Nanobody variants against a Pseudorhodobacter polyketide cyclase family protein

The target is a Pseudorhodobacter protein of the polyketide cyclase / dehydrase and lipid transport family. Its site spans helices, strands and loops, mixing arginines and exposed backbone with nonpolar side chains.

Target sequence: MKLTAKEDIEAPIAFVNAVLTDFETWERAAMRRGADVERTDRMPALGVGMEWKVAFTFRGKTRKLNIKLASMLAEQSLGFDVMSKPAEAVFGIEMAEMGPRRTRIVLTMELKPRTLAARLFLQSLKLAKAKVNRRFTLRLSQLCAGVEDRYRNREKV

Starting nanobody: QLQLVESGGGLVQPGGSLRLSCEASGFTIGNYAMGWYRQAPGKQRELVAFITIYGRTDYADSVKGRFTISRDNAKNTVYLQMNSLRPEDTAIYYCATTNGIIGDLEGQEDYWGKGTPVTVSS

This is the structural model for those sequences.
Amino acid sequence: MKLTAKEDIEAPIAFVNAVLTDFETWERAAMRRGADVERTDRMPALGVGMEWKVAFTFRGKTRKLNIKLASMLAEQSLGFDVMSKPAEAVFGIEMAEMGPRRTRIVLTMELKPRTLAARLFLQSLKLAKAKVNRRFTLRLSQLCAGVEDRYRNREKV
Amino acid sequence: QLQLVESGGGLVQPGGSLRLSCEASGFTIGNYAMGWYRQAPGKQRELVAFITIYGRTDYADSVKGRFTISRDNAKNTVYLQMNSLRPEDTAIYYCATTNGIIGDLEGQEDYWGKGTPVTVSS
Repeated sequence: MKLTAKEDIEAPIAFVNAVLTDFETWERAAMRRGADVERTDRMPALGVGMEWKVAFTFRGKTRKLNIKLASMLAEQSLGFDVMSKPAEAVFGIEMAEMGPRRTRIVLTMELKPRTLAARLFLQSLKLAKAKVNRRFTLRLSQLCAGVEDRYRNREKV
Repeated sequence: QLQLVESGGGLVQPGGSLRLSCEASGFTIGNYAMGWYRQAPGKQRELVAFITIYGRTDYADSVKGRFTISRDNAKNTVYLQMNSLRPEDTAIYYCATTNGIIGDLEGQEDYWGKGTPVTVSS
């Protein structure tokens, strides 16, 4: 199952790229939202090969996944490989400069089931793909609004 | 019936201490990331402290070094030890599950307590 969303951010692409690659801030944000996030690589600097182990609660049970930064082109794209027991995903972020203070973001996610139960679940989601993609688009809009707010507030300081 | 019940709030002098308790019933608290939130009059509710599923903790900058979150799974209870209290800590304090990373998925529920008031005044 493939999901895609796009939206423009009223901020320069260099600022957008800096926010999207500030993984330590994203780690803390995820923890504040109930995920247990841990780096599992030993890389001294930002780059391809960074890995995370993530745990969270869904329907009263602990769920686990591993995330690996698989590709990174500054001010162009980020690619993540996501692995869990029931499913795997490829998550992509593309950035394009649309103006000196406007950046377009395109998110893509491709989900592949690894178990029969996950296959059946994804089949049920495909029946509601429009609703699922609408939620995916809403998440992008919330992210973009947050980046815009951070840019505007930084200029006012 | 699933609920969180806070207790231990009250009136305290500046520099004093309080220990808030949050007891869960109907679910196992150790299976959830848990947070303490507070809301002062005229302000937005803010996250004060949290404890993850595996016991990692963090705090708002305004309380770091003064507040400690802990969990006792045998009593199905989360605590907030508040030391060196200041008038600006005056608020209603809420205990809640912190499951916002998954958001609106069906079958994912956040549980909130009713709150316990804390007043820091001389």

Numbering runs sequentially along each chain and follows no antibody scheme. Residues belong to the binder unless identified as the target's, and CDR1, CDR2 and CDR3 are its recognition loops. All structures and outcomes here come from computational prediction, and none has been measured. Each variant is made from, and compared with, the best design so far.

1. Q: What does p.Tyr54Gly do in CDR2? A: Predicted affinity decreases sharply, so the starting design stays. Tyr54 rests against the target's Asp36 and Ala55, and its backbone hydrogen-bonds to that aspartate. With glycine, the binder cannot be placed confidently. Losing the ring and loosening the backbone may both contribute.

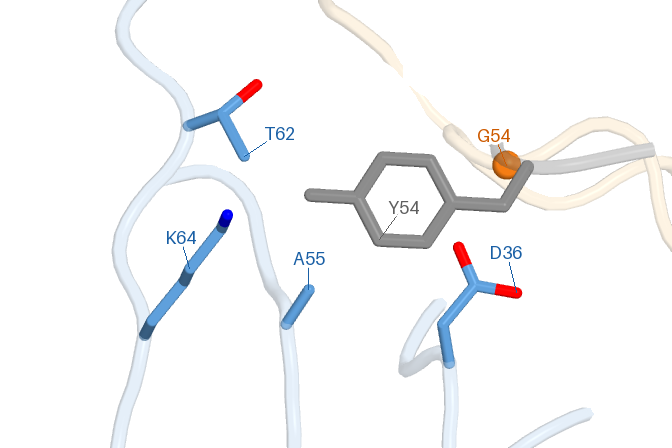
The p.Tyr54Gly replacement, with the old side chain gray, the new residue orange and the target's Asp36, Ala55, Thr62 and Lys64 blue. The close-ups each come from a single predicted structure, whose polar contacts are dashed; the description keeps to bonds found in a majority of the models.

2. Q: How does p.Thr98Ile fare in CDR3? A: It is predicted to boost binding and is carried forward. Threonine only grazes the target's Arg32, Arg33 and Gly34, whereas isoleucine settles against the last two. Binder Asn31 also gains a hydrogen bond to the target's Thr62. A somewhat larger, nonpolar side chain seems to suit this spot.

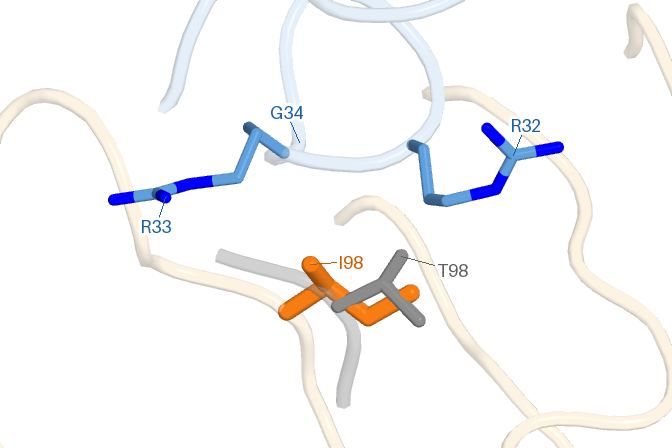
Close-up of p.Thr98Ile with the target's Arg32, Arg33 and Gly34.

3. Q: What happens when p.Ile98Gln and p.Asn99Gly come together? A: The pair is predicted to be harmful and is dropped. Gln98 trades isoleucine's packing for a hydrogen bond to the backbone of target Arg32, while position 99 stays in marginal contact with target Arg33. Asn31 loses its bond to target Thr62, and Asp104 its salt bridge to target Arg139. Neither replacement can be blamed alone.

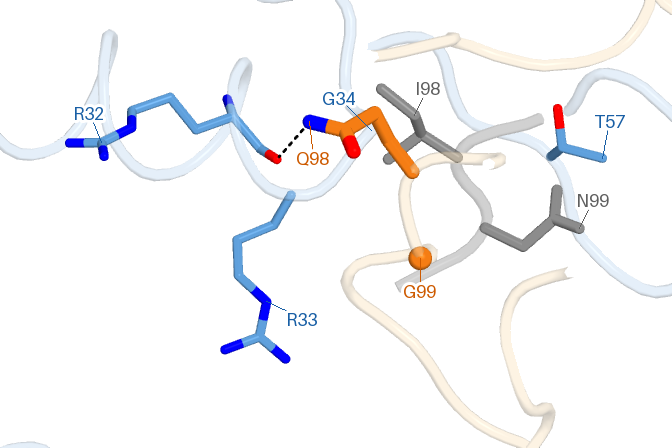
The p.Ile98Gln and p.Asn99Gly replacements near the target's Arg32, Arg33, Gly34 and Thr57.

4. Q: What follows from p.Arg56Gly in CDR2 with p.Ile101Asn in CDR3? A: They are predicted to diminish binding greatly, and neither is kept. Arg56 hydrogen-bonds to the backbone of target Val37, and Ile101 lies against target Arg33. The variant has no reliable modelled arrangement, perhaps because two loops lose support at once.

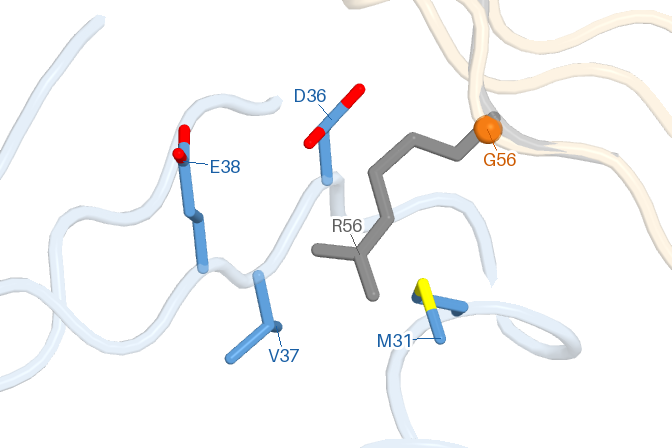
The p.Arg56Gly replacement, laid onto the earlier pose, with the target's Met31, Asp36, Val37 and Glu38.

5. Q: What about p.Ala33Ser in CDR1 with p.Gly103Asn in CDR3? A: Predicted affinity increases, making this the best design so far. Serine keeps alanine's packing on target Gly34 and adds a hydrogen bond to its backbone. Position 103 has no consistent contact before or after, but Asn99 gains a bond to the backbone of target Thr57. The new hydroxyl is a plausible cause, although replacing a flexible glycine could also reshape CDR3.

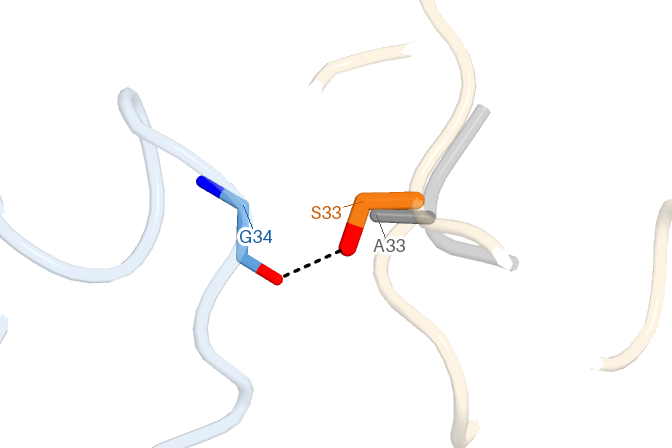
Close-up of p.Ala33Ser beside the target's Gly34.

6. Q: How does CDR3 respond to p.Asp104Tyr? A: The replacement is predicted to be harmful, so aspartate stays. In the best design so far, Asp104 forms a salt bridge with target Arg33. Tyrosine merely brushes the target's Arg135, Leu138, Arg139 and Gln142, and Ile101 loses its backbone bond to target Arg33. A negative charge probably suits these arginine-rich surroundings better than a neutral ring.

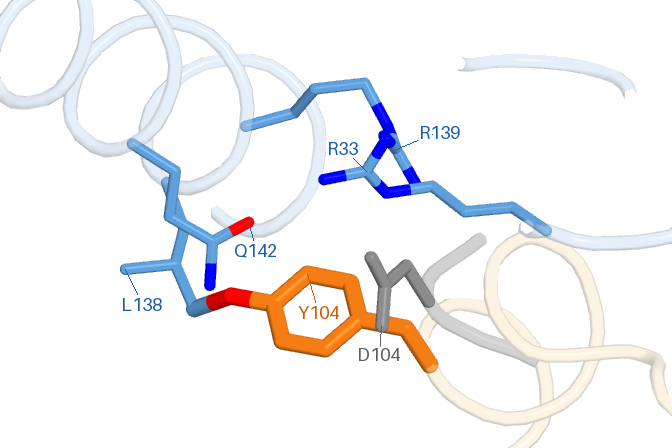
The p.Asp104Tyr replacement with the target's Arg33, Leu138, Arg139 and Gln142.

7. Q: What if p.Arg56Ser accompanies p.Ile101Asn? A: Predicted affinity decreases steeply, and the variant is set aside. Arg56 here pairs with the target's Asp36, bonds to its Val37 backbone and leans on its Glu38, while Ile101 contacts the target's Ala30 and Arg33. No trustworthy pose emerges afterward. Serine lacks arginine's reach and charge, but both variants at position 56 also carry Asn101, so the cause remains unresolved.

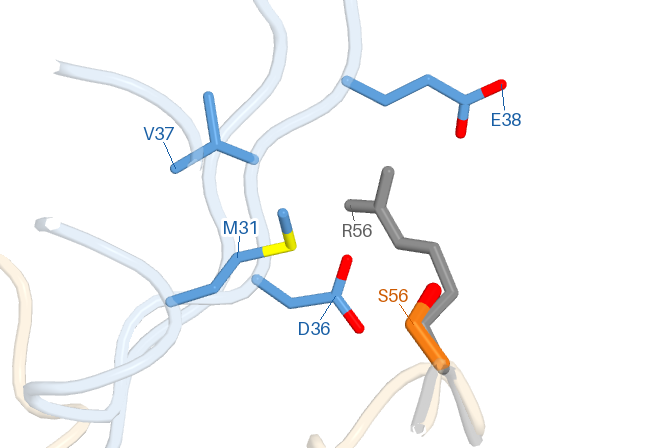
The p.Arg56Ser replacement, laid onto the earlier pose, near the target's Met31, Asp36, Val37 and Glu38.

8. Q: What does an aromatic ring do in p.Ile98Phe? A: It is predicted to diminish binding severely, and isoleucine stays. Phenylalanine still meets the target's Arg33 and Gly34 and adds its Arg32. Binder Asp58 gains a salt bridge to target Arg32, while Glu106 loses one to target Arg59. These contacts do not explain so large a drop, though the ring's bulk may disturb the loop.

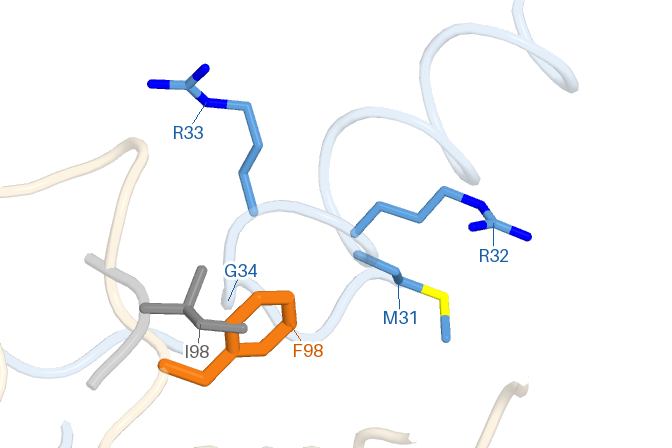
Close-up of p.Ile98Phe with the target's Met31, Arg32, Arg33 and Gly34.

9. Q: How does p.Ile98Leu compare? A: It is predicted to be harmless but no improvement, so isoleucine remains. Leucine only skims the target residues that isoleucine presses against, while Asp104 gains packing on target Arg139. Across the variants at position 98, moderate size and nonpolar character seem to matter more than the extent of contact.

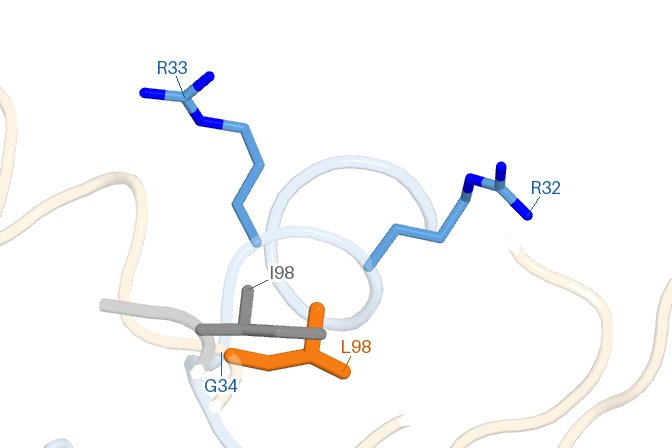
The p.Ile98Leu replacement beside the target's Arg32, Arg33 and Gly34.

10. Q: What is the effect of p.Ile102His in CDR3? A: Predicted affinity is about unchanged, and the variant is not adopted. Isoleucine lies on target Phe56, and histidine touches both that ring and target Phe58. Ile101 and Asp104 give up target Arg33, the former for backbone bonds to the target's Arg135 and Arg139, the latter for a salt bridge to its Arg135. These exchanges may roughly cancel.

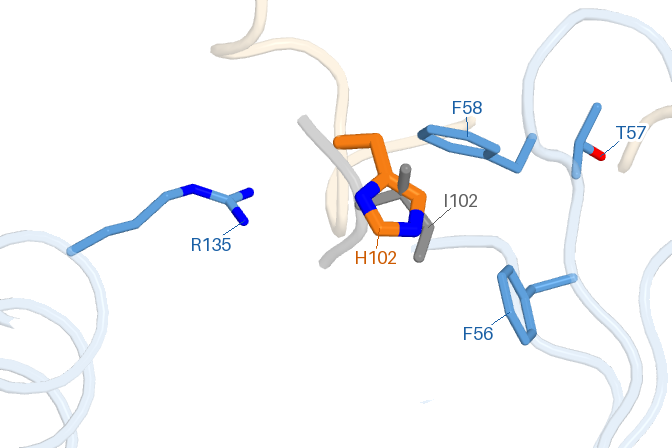
Close-up of p.Ile102His with the target's Phe56, Thr57, Phe58 and Arg135.

11. Q: What does p.Ile53Asp do in CDR2? A: It is predicted to be very harmful and is discarded. Ile53 nestles among the target's Ala55, Phe56 and Thr62, and with aspartate the binder's placement becomes uncertain. Burying a charge against this largely nonpolar patch would probably cost contact with water and offer little in return.

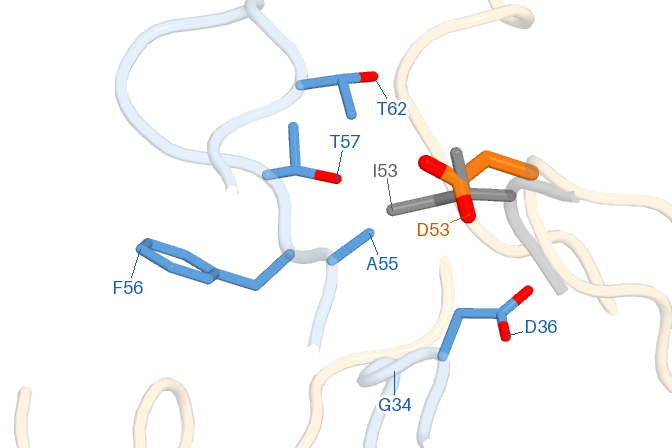
The p.Ile53Asp replacement, laid onto the earlier pose, with target residues including Asp36, Ala55, Phe56 and Thr62.

12. Q: What happens with p.Ile101Gly alone? A: Predicted affinity decreases, so isoleucine is retained. Ile101 rests on the target's Ala30 and Arg33 and shares a backbone-to-backbone bond with the latter. Glycine instead bonds through its backbone to target Arg139. Leu105 gains packing on target Arg135, but Asn99 loses its bond to target Thr57. The new contacts apparently fail to repay the missing side chain and added flexibility.

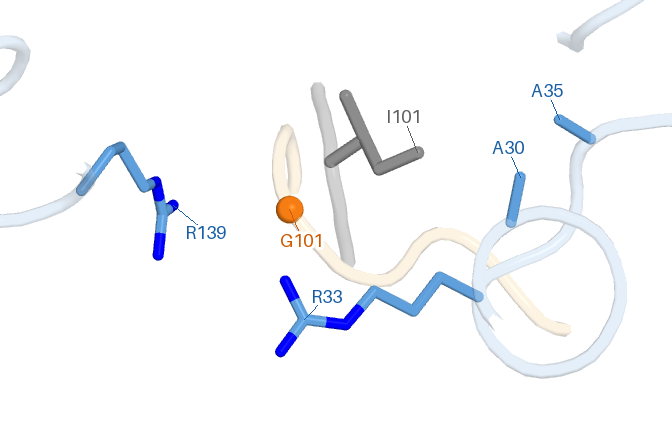
Close-up of p.Ile101Gly with the target's Ala30, Arg33, Ala35 and Arg139.

13. Q: How does p.Leu105Asp fare near the target's Arg135? A: It is predicted to diminish binding greatly and is not kept. The Leu105 backbone hydrogen-bonds to that arginine, which aspartate hardly contacts. Ile101 gains packing on target Ala35, but Asn99 loses its bond to target Thr57, and Asp104 and Glu106 lose their salt bridges to the target's Arg33 and Arg59. Another acid may unsettle an already acidic loop, even with a positive partner nearby.

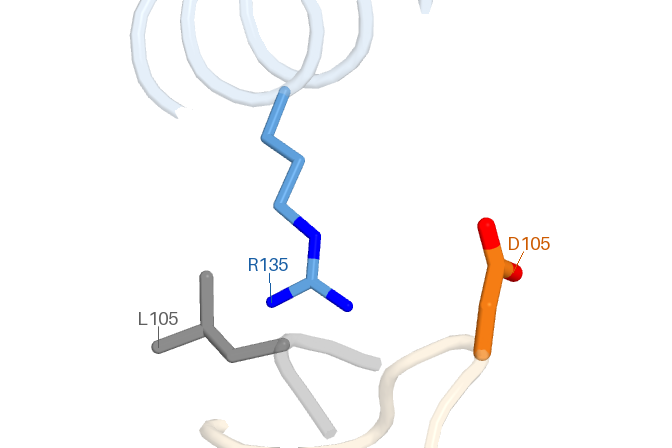
The p.Leu105Asp replacement beside the target's Arg135, with the old binder laid onto the new pose.

14. Q: What comes of p.Asn31Ser in CDR1 together with p.Asp104Gln? A: Predicted affinity decreases sharply, and both are left behind. Asn31 hydrogen-bonds with the target's Thr57, Gly60 and Thr62 and lies against its Lys61, while Asp104 pairs with target Arg33. The variant yields no dependable pose. Serine may be too short for that network, and glutamine has no charge, but this pair cannot separate the effects.

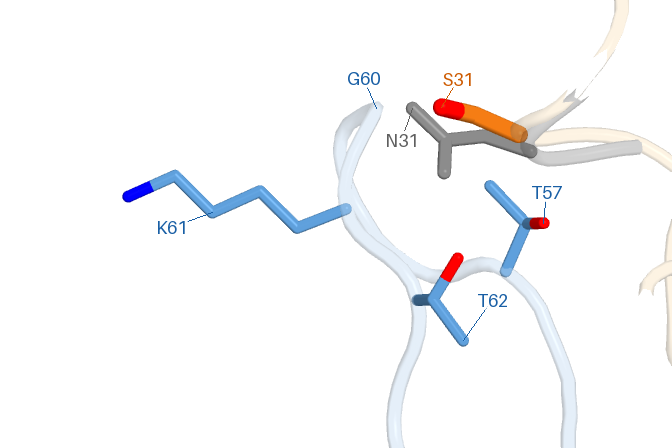
Close-up of p.Asn31Ser with the target's Thr57, Gly60, Lys61 and Thr62.

15. Q: What does p.Asp104Gln do by itself? A: It is predicted to be strongly harmful, so aspartate stays. The salt bridge to target Arg33 gives way to a hydrogen bond and packing with target Arg139. Ile101 loses its hold on target Arg33, although Ile102, Asn103 and Leu105 gain contacts. As with tyrosine, lost charge is a likely cause. This replacement suffices for a large drop, leaving the effect of Ser31 unknown.

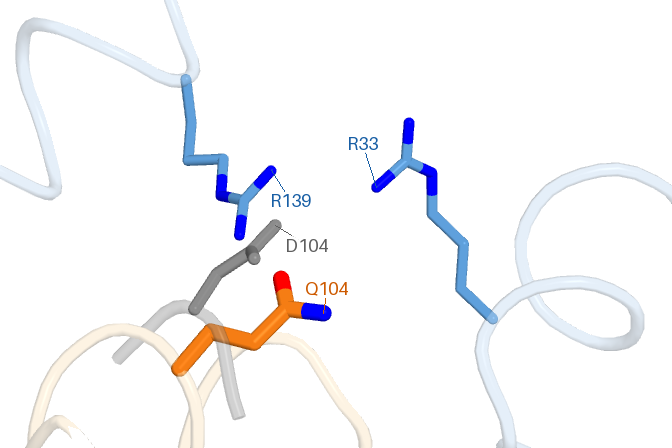
The p.Asp104Gln replacement with the target's Arg33 and Arg139.

16. Q: What follows from p.Glu106Leu in CDR3? A: It is predicted to be helpful and joins the best design so far. Glutamate touches target Phe58 and forms a salt bridge with target Arg59. Leucine gives up the bridge but lies against the target's Phe58 and Leu125, a nonpolar patch that probably suits it better. Ile101 shifts from target Arg33 to target Arg139, Ile102 reaches target Phe58, and Asn103 takes over from Asn99 in bonding to the backbone of target Thr57.

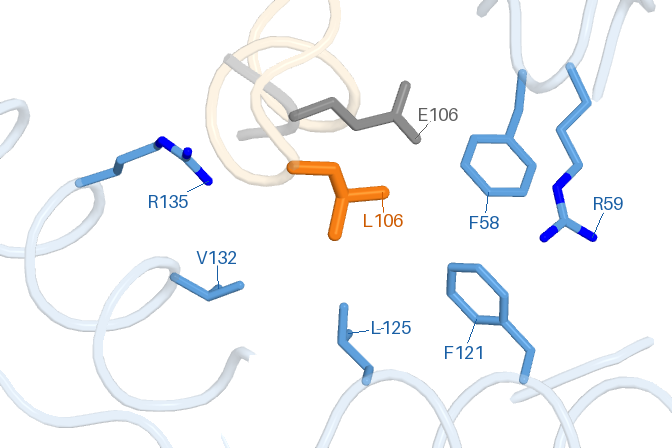
Close-up of p.Glu106Leu with target residues including Phe58, Arg59, Phe121 and Leu125.

17. Q: How does p.Phe50Asp affect CDR2? A: Predicted affinity decreases drastically, and phenylalanine is retained. Its ring covers the target's Met31 and Arg32, whereas the aspartate variant cannot be positioned with confidence. This spot seems to need a broad nonpolar surface more than a counter-charge for the arginine.

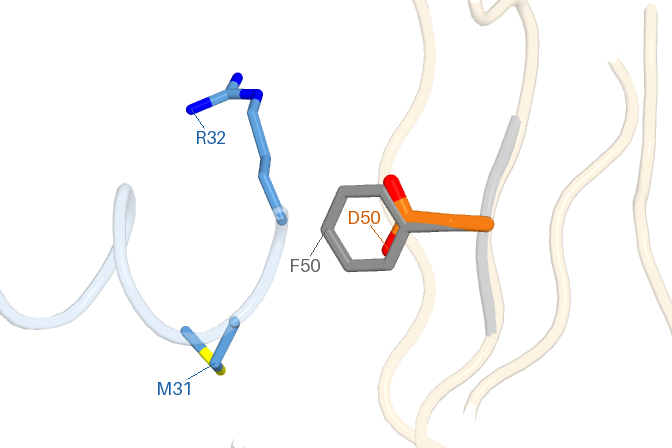
The p.Phe50Asp replacement, laid onto the earlier pose, beside the target's Met31 and Arg32.

18. Q: What is the effect of p.Tyr32Asn in CDR1? A: It is predicted to diminish binding, so tyrosine stays. Tyr32 lies against the target's Thr57 and Gly60, while asparagine scarcely reaches the former. Neighbouring Asn31 also loses its contacts with the target's Lys61 and Thr62, suggesting that the ring helps hold CDR1 in place.

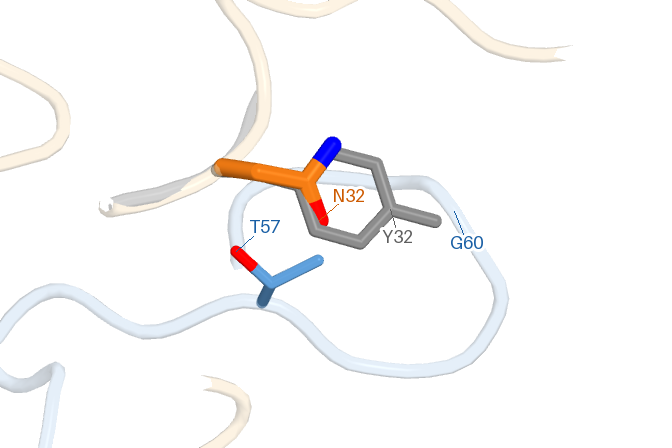
Close-up of p.Tyr32Asn with the target's Thr57 and Gly60.

The best design overall is variant 16, which carries p.Ala33Ser, p.Thr98Ile, p.Gly103Asn and p.Glu106Leu. It is predicted to bind far better than the start, and its interface is modelled with confidence.

Final sequence: QLQLVESGGGLVQPGGSLRLSCEASGFTIGNYSMGWYRQAPGKQRELVAFITIYGRTDYADSVKGRFTISRDNAKNTVYLQMNSLRPEDTAIYYCATINGIINDLLGQEDYWGKGTPVTVSS

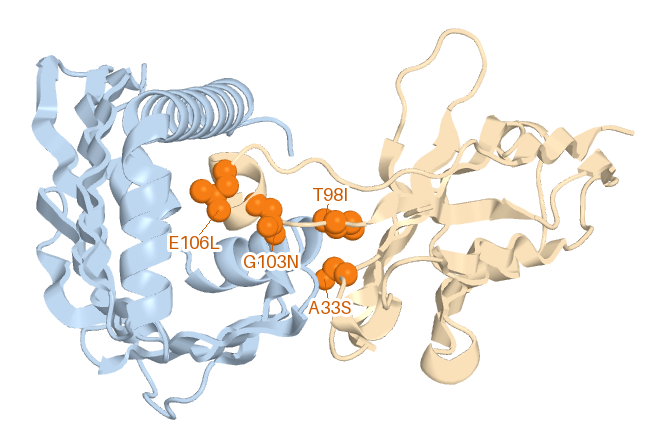
The whole final complex, with the target pale blue, the binder pale orange and side chains that differ from the start as orange spheres.

Against this target, the predictions favor a CDR2 with substantial aromatic or nonpolar side chains: Phe50 on the target's Met31 and Arg32, and Ile53 and Tyr54 around its Ala55. Arg56 complements target Asp36, though its contribution is never isolated. In CDR1, they favor the Tyr32 ring beside the hydrogen-bonding Asn31. Ser33 bonds to the backbone of target Gly34, but its predicted benefit is seen only together with Asn103.

In CDR3, the predictions favor a medium-sized aliphatic residue at 98, isoleucine over glycine at 101, a negative charge at 104 near the target's arginines, and leucines at 105 and 106, the latter reaching the target's Phe58 and Leu125. Position 102 accepts isoleucine or histidine. They disfavor aspartate at 50, 53 or 105, a bulky ring at 98, a neutral residue at 104, and removal of the rings at 32 or 54.